# Nanobody swaps against a polymerase nucleotidyl transferase domain

The target is a polymerase nucleotidyl transferase domain-containing protein from unclassified Elusimicrobiota.

Target sequence: MIDQEIVNRTIPILKSYGVARASIFGSFVRGEQTPKSDIDLLIQPPLGMTLFGLGGLCSDLEDALHRPVDLVQYDFIKPSLRKTIMNEKIDIL

Starting nanobody, numbered sequentially along the chain: QVQLQESGGGLVQPGGSLRLSCAASGTLVSEVNMGWYRQAPGKERELVASITRDGETFYAESVEGRFTISRDNVKNTLYLQMNSLKPEDTAMYYCRDLNSGSWGQGTQVTVSS

All structures and outcomes here were computed, so they reflect predictions rather than measured affinities.

## Arg96→Lys/Leu98→Phe

Predicted affinity for the Arg96→Lys/Leu98→Phe variant went down. In the starting design, both of these CDR3 residues engaged the target's helical Tyr17, Arg96 through a hydrogen bond and Leu98 through packing. The variant had no reliable docked position, and this pair alone could not show which swap was responsible.

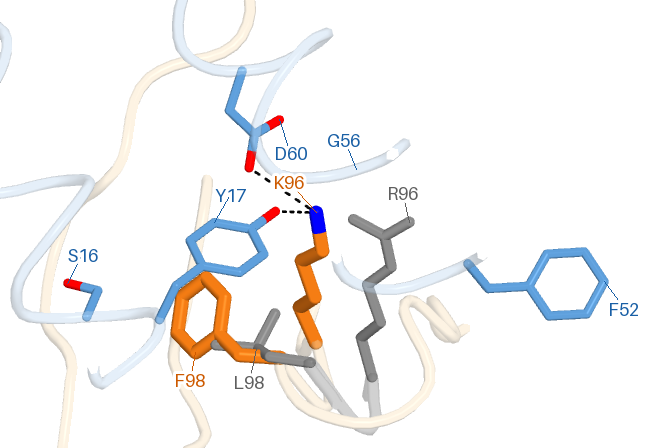
Arg96→Lys/Leu98→Phe near target Ser16, Tyr17 and Asp60, with old side chains in gray, new ones in orange and target residues in blue. Throughout, dashed lines are the polar contacts of just the one model drawn; the discussion ignores those that don't recur across predictions.

## Leu98→Phe

With Leu98→Phe alone, the binder was predicted to grip the target worse than the starting design did. Leucine had packed against target Tyr17, whereas phenylalanine left the binding mode uncertain. Both are hydrophobic, so shape was the likelier problem: a broad, rigid ring may not fit where a branched side chain did.

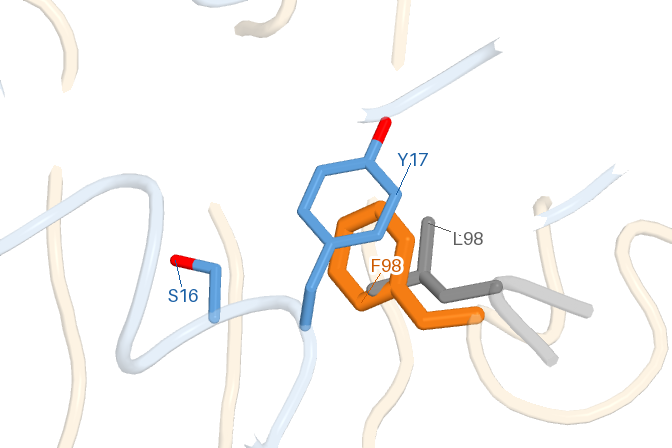
Leu98→Phe beside target Ser16 and Tyr17.

## Arg53→Leu/Leu98→Phe

Engineering in Arg53→Leu/Leu98→Phe made the binder a looser predicted partner. Arg53, in CDR2, had no consistent contact with the target, while Leu98 rested on target Tyr17. No convincing complex emerged. Removing the charge at binder position 53 did not rescue Phe98.

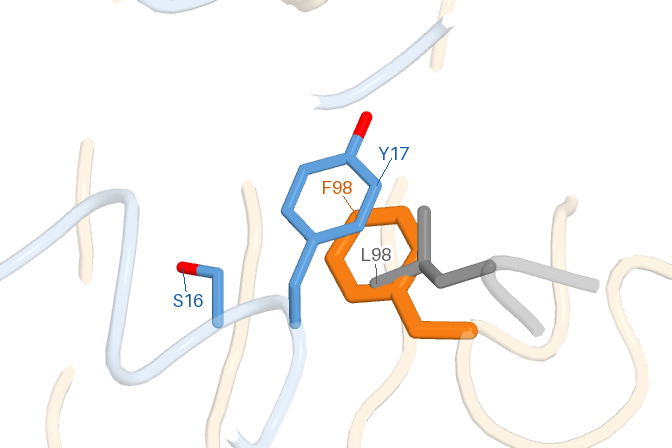
The Leu98→Phe swap of this pair, with target Ser16 and Tyr17.

## Phe58→Trp/Leu98→Phe

Predicted affinity fell for Phe58→Trp/Leu98→Phe. The binder's Phe58, in CDR2, had lain against target Lys15 and Ser16, on the same helix as Tyr17. This variant enlarged both side chains facing that stretch and could not be placed with confidence. Since Phe98 was already unfavorable alone, little could be concluded about tryptophan.

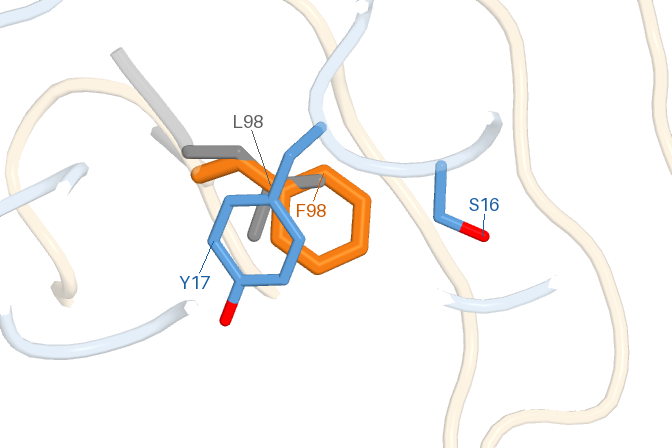
Target Ser16 and Tyr17 next to the Leu98→Phe swap.

## Asn99→Trp/Gly101→Gln

With Asn99→Trp/Gly101→Gln, the modelled grip weakened. The backbone of the binder's Asn99 had hydrogen-bonded to Thr50 in a target loop, and Gly101 only grazed target Phe52 and Gly53. The variant had no dependable pose. Added bulk or the loss of glycine's flexibility may have disturbed CDR3, but the two swaps were not separated.

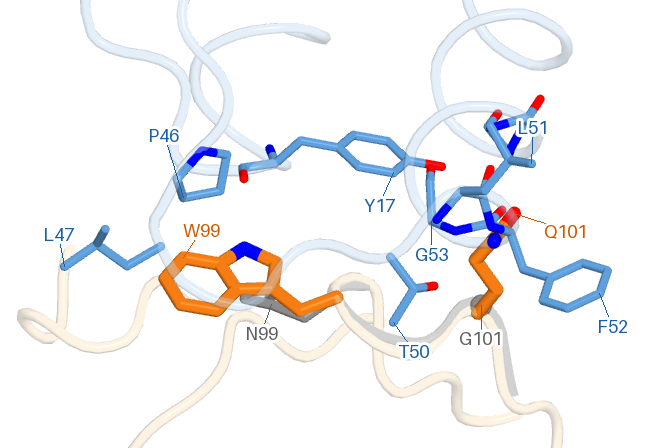
Asn99→Trp/Gly101→Gln laid onto the earlier design's pose, near target Pro46, Thr50, Phe52 and Gly53.

## Asn99→Phe

Putting Asn99→Phe into the starting design gave the target a looser predicted partner. The model no longer settled on a binding mode. Asn99 had held target Thr50 through backbone atoms, which phenylalanine also has, so the old contacts did not explain the loss.

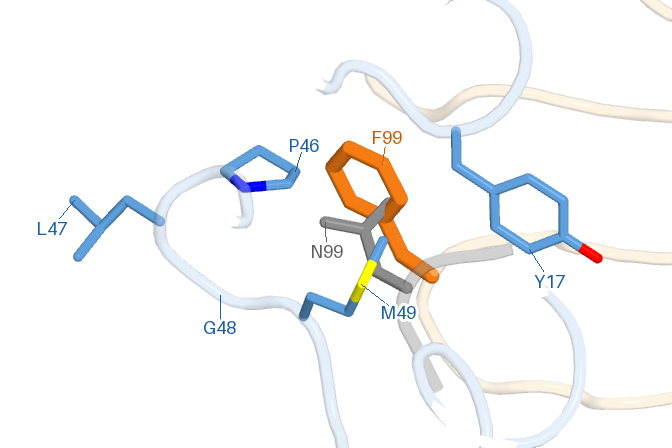
Asn99→Phe with target Tyr17 and the Pro46 to Met49 loop.

## Arg96→Lys

Predicted affinity for the Arg96→Lys variant rose sharply. Arginine's hydrogen bond to target Tyr17 gave way to a lysine that merely brushed target Tyr17 and Gly56, while the binder's Asn99 gained packing against target Gly48.

Lysine keeps the positive charge but has a smaller tip, which may have let CDR3 settle better against the target loop. The earlier loss with Arg96→Lys/Leu98→Phe now pointed to Phe98. This variant became the working design.

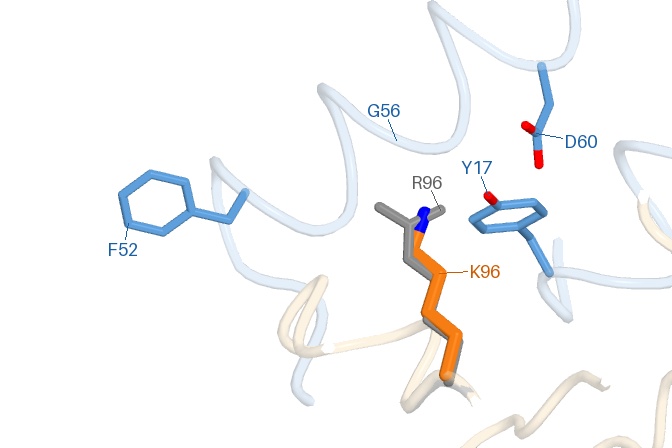
Arg96→Lys among target Tyr17, Phe52, Gly56 and Asp60.

## Asn99→Phe with Lys96 in place

With Asn99→Phe, the binder was predicted to grip far worse than the working design. There, Asn99 packed on target Gly48 and hydrogen-bonded to the backbone of target Leu47, in addition to its backbone bonds with target Thr50. Phenylalanine cannot make a side-chain hydrogen bond, and in this background no trustworthy pose showed it gaining anything in return.

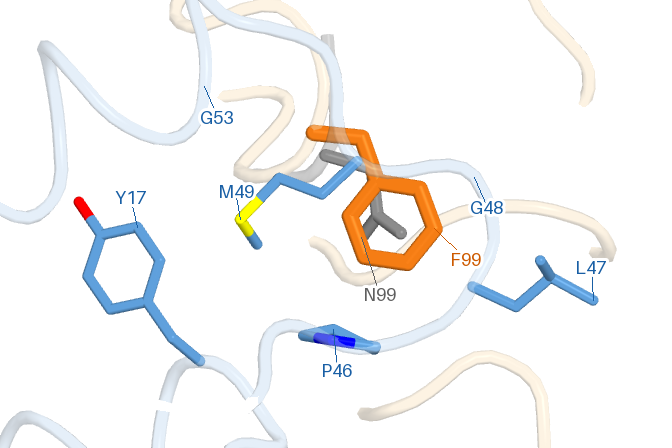
Asn99→Phe near target Pro46, Leu47, Gly48 and Met49.

## Ser100→Tyr

Once Ser100→Tyr was built in, the binder was expected to hold the target more loosely. Ser100, in CDR3, had only skimmed target Thr50, Phe52 and Gly53, whereas tyrosine packed against Thr50. That extra contact did not pay off, perhaps because accommodating the ring cost more than the packing returned.

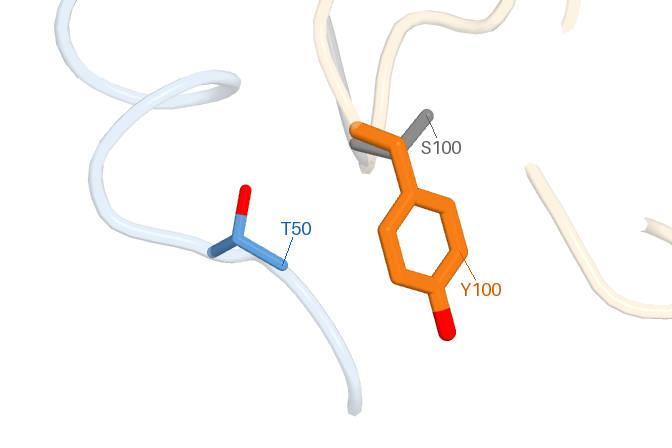
Ser100→Tyr beside target Thr50.

## Phe58→Trp/Asn99→Phe

Predicted affinity dropped steeply for Phe58→Trp/Asn99→Phe. In the working design, Phe58 made only light contact with target Ser16, while Asn99 held the target's Leu47 to Thr50 loop. The variant's placement was uncertain. Phe99 alone had caused a large loss in this background, and Trp58 did not repair it.

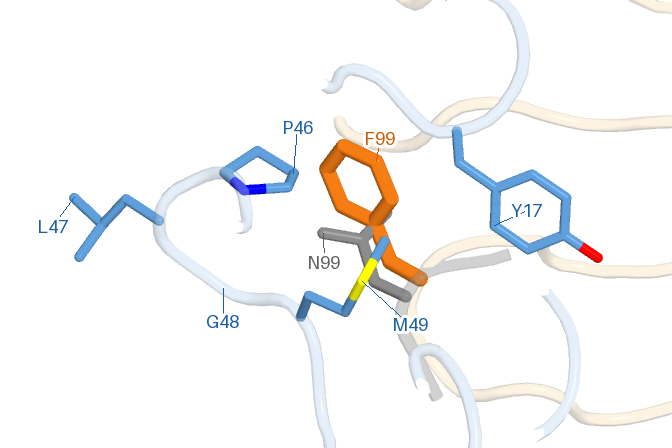
The Asn99→Phe swap of this pair, with target Tyr17 and Pro46 to Met49.

## Ser50→Asn/Arg53→Leu

With Ser50→Asn/Arg53→Leu, the computed grip was much weaker. In CDR2, Ser50 had both packed against and hydrogen-bonded to target Ser16, and Arg53 had lightly touched target Leu47. No credible complex formed in the model. Asparagine may be too long for that close serine pairing, though losing the arginine could also have mattered.

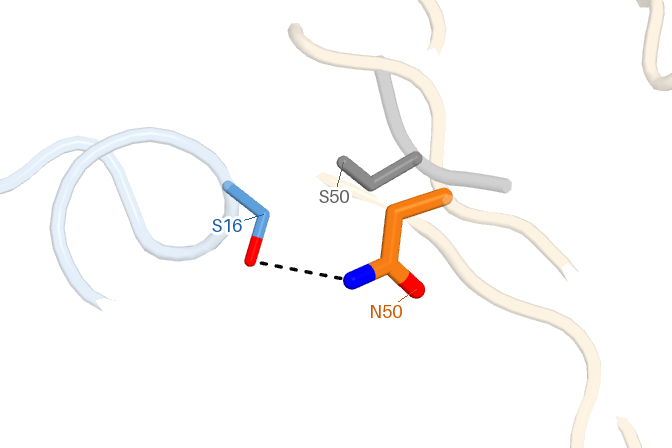
The Ser50→Asn swap next to target Ser16.

## Thr52→Val/Asn99→Glu

Introducing Thr52→Val/Asn99→Glu made the binder a far looser predicted partner, with no settled pose. Thr52, in CDR2, had sat at the fringe of target Lys15, Ser16 and Gly18, and valine removed its hydroxyl. At binder position 99, glutamate brought a negative charge to an uncharged target loop and could not donate a hydrogen bond to the target's Leu47 backbone. Either swap could have contributed.

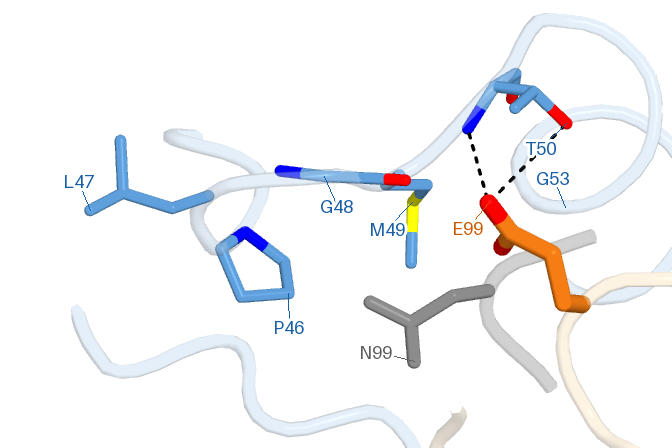
The Asn99→Glu swap near target Pro46 to Thr50 and Gly53.

## Phe58→Leu

Predicted affinity for the Phe58→Leu variant went down a long way, and its docking became unreliable. The binder's Phe58 had made just a glancing contact with target Ser16, too little to explain a loss this large. The ring may cover the edge of the target helix or support the binder's own surface in a way leucine cannot.

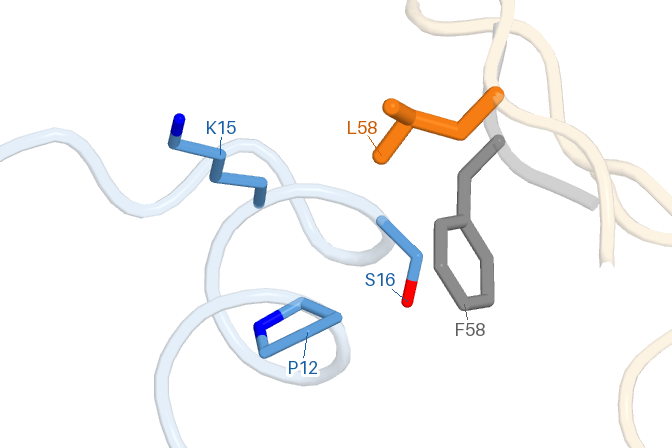
Phe58→Leu near target Pro12, Lys15 and Ser16.

## Lys96→Phe/Leu98→Trp

With Lys96→Phe/Leu98→Trp, the binder was predicted to grip far worse. Lys96 had been close to target Tyr17 and Gly56, and Leu98 had packed on Tyr17. With two aromatic rings there, the model found no convincing fit. Crowding would agree with the earlier Phe98 results, but the lost positive charge was another possible cause.

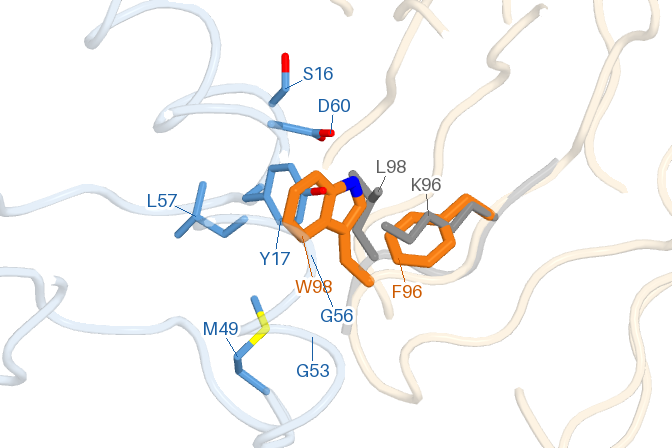
Lys96→Phe/Leu98→Trp laid onto the earlier design's pose, near target Ser16, Tyr17, Gly56 and Asp60.

## Met34→Leu/Asn99→Phe

Engineering in Met34→Leu/Asn99→Phe gave the target a far tighter predicted partner. The binder's Phe99 packed against target Pro46, Gly48 and Met49, kept the backbone bonds to target Thr50, and added one to target Gly53. Proline, glycine and methionine offer a largely nonpolar surface that suits a flat ring.

Position 99 gave up its hydrogen bond to the target's Leu47 backbone, but the binder's Arg53 now made one. The binder's Leu98 gained packing on target Ser16. In CDR1, Asn33 stopped packing on target Tyr17 and moved its hydrogen bond from that residue's backbone to the backbone of Ser16.

Neither Met34 nor Leu34, also in CDR1, made steady contact with the target, yet Phe99 had fared badly in the same design with Met34. This side chain usually points into a nanobody's core, so leucine may have adjusted the loops enough to seat the ring. Leu34 was never tried alone. Both swaps joined Lys96 in the working design.

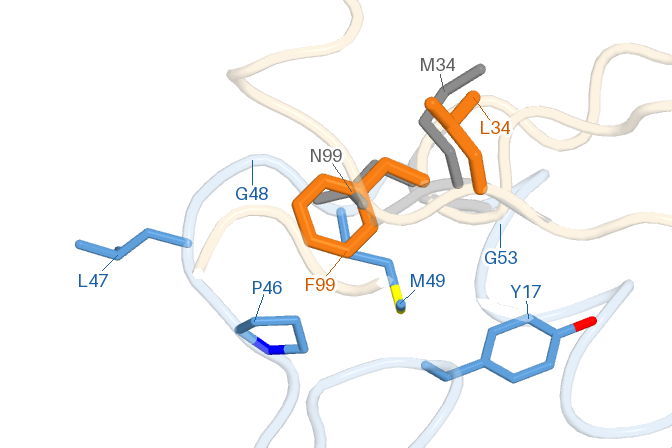
Met34→Leu/Asn99→Phe with target Tyr17, Pro46 to Met49, and Gly53.

## Phe99→Ile

Predicted affinity declined with Phe99→Ile. Isoleucine still packed on target Gly48 and Met49 and kept a backbone bond to target Thr50, but it lost the contacts with target Pro46 and Gly53. The binder's Arg53 also let go of target Leu47.

New packing of binder Phe58 on target Pro12 and a backbone bond from binder Ser100 to target Thr50 did not compensate. The shorter, branched side chain seemed unable to span the loop as the ring had.

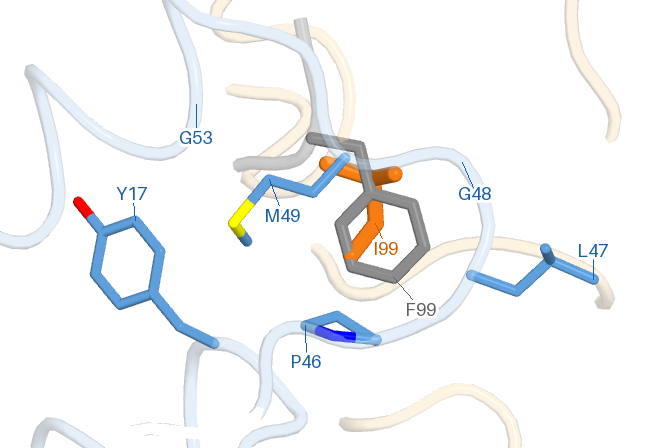
Phe99→Ile near target Pro46, Gly48, Met49 and Gly53.

## Phe99→Tyr/Gly101→His

With Phe99→Tyr/Gly101→His, the predicted grip was far worse, and the pose was no longer dependable. Tyrosine added a hydroxyl to the ring that had packed on target Pro46, Gly48 and Met49. Histidine added bulk where the binder's Gly101 had just brushed target Phe52 and Gly53. Either could have crowded the interface, and neither was tested separately.

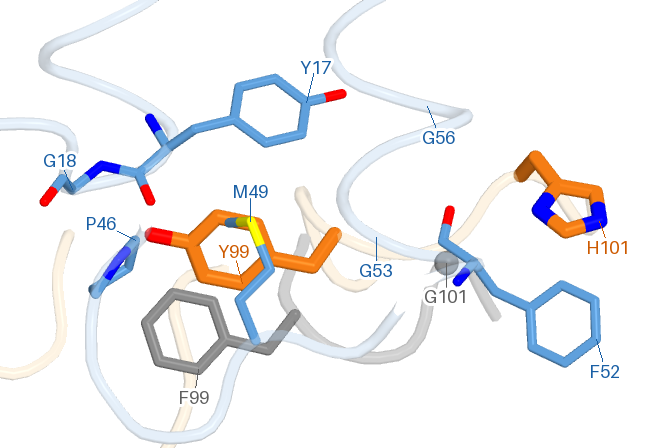
Phe99→Tyr/Gly101→His laid onto the earlier design's pose, near target Pro46, Met49, Phe52 and Gly53.

## What this target wants from a binder

The best design carried Met34→Leu/Arg96→Lys/Asn99→Phe. It was predicted to bind far better than the start, with a confidently modelled interface.

Final sequence: QVQLQESGGGLVQPGGSLRLSCAASGTLVSEVNLGWYRQAPGKERELVASITRDGETFYAESVEGRFTISRDNVKNTLYLQMNSLKPEDTAMYYCKDLFSGSWGQGTQVTVSS

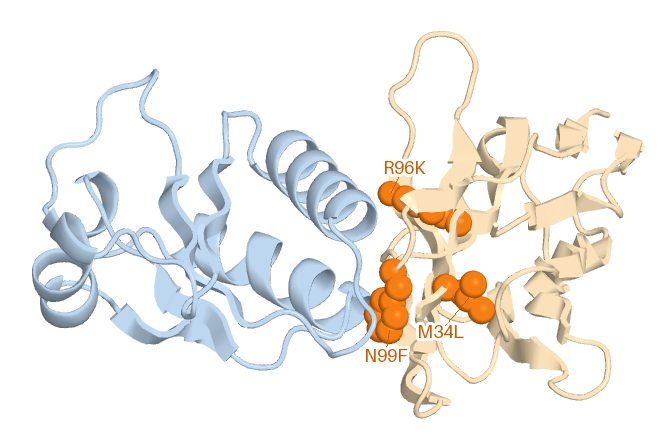
The whole final complex, with the target in pale blue, the binder in pale orange and the side chains that differ from the start as orange spheres.

Along the target's Lys15 to Tyr17 helix, the predictions favored compact side chains in CDR3. These were leucine at binder position 98, packing on Ser16 and Tyr17, and lysine at 96, which hydrogen-bonded to Tyr17 in the final model. The binder's Ser50 and Asn33 supplied small polar partners for Ser16, and the ring of Phe58 covered Lys15 and Ser16.

The binder's framework Tyr37 hydrogen-bonded to target Tyr17 and Asp60, while its Glu44 remained near the like-charged target Asp63. Neither binder position was varied.

At the target's Pro46 to Thr50 loop, the predictions favored phenylalanine at binder position 99, but only alongside Leu34. Its backbone bonded to target Thr50 and Gly53, with the binder's Arg53 holding the backbone of target Leu47.

The predictions argued against aromatic rings at binder position 98, leucine at 58, isoleucine at 99 and tyrosine at 100. Replacements for binder Ser50, Thr52, Arg53 and Gly101 appeared only in losing pairs, so the case for keeping those residues is less certain.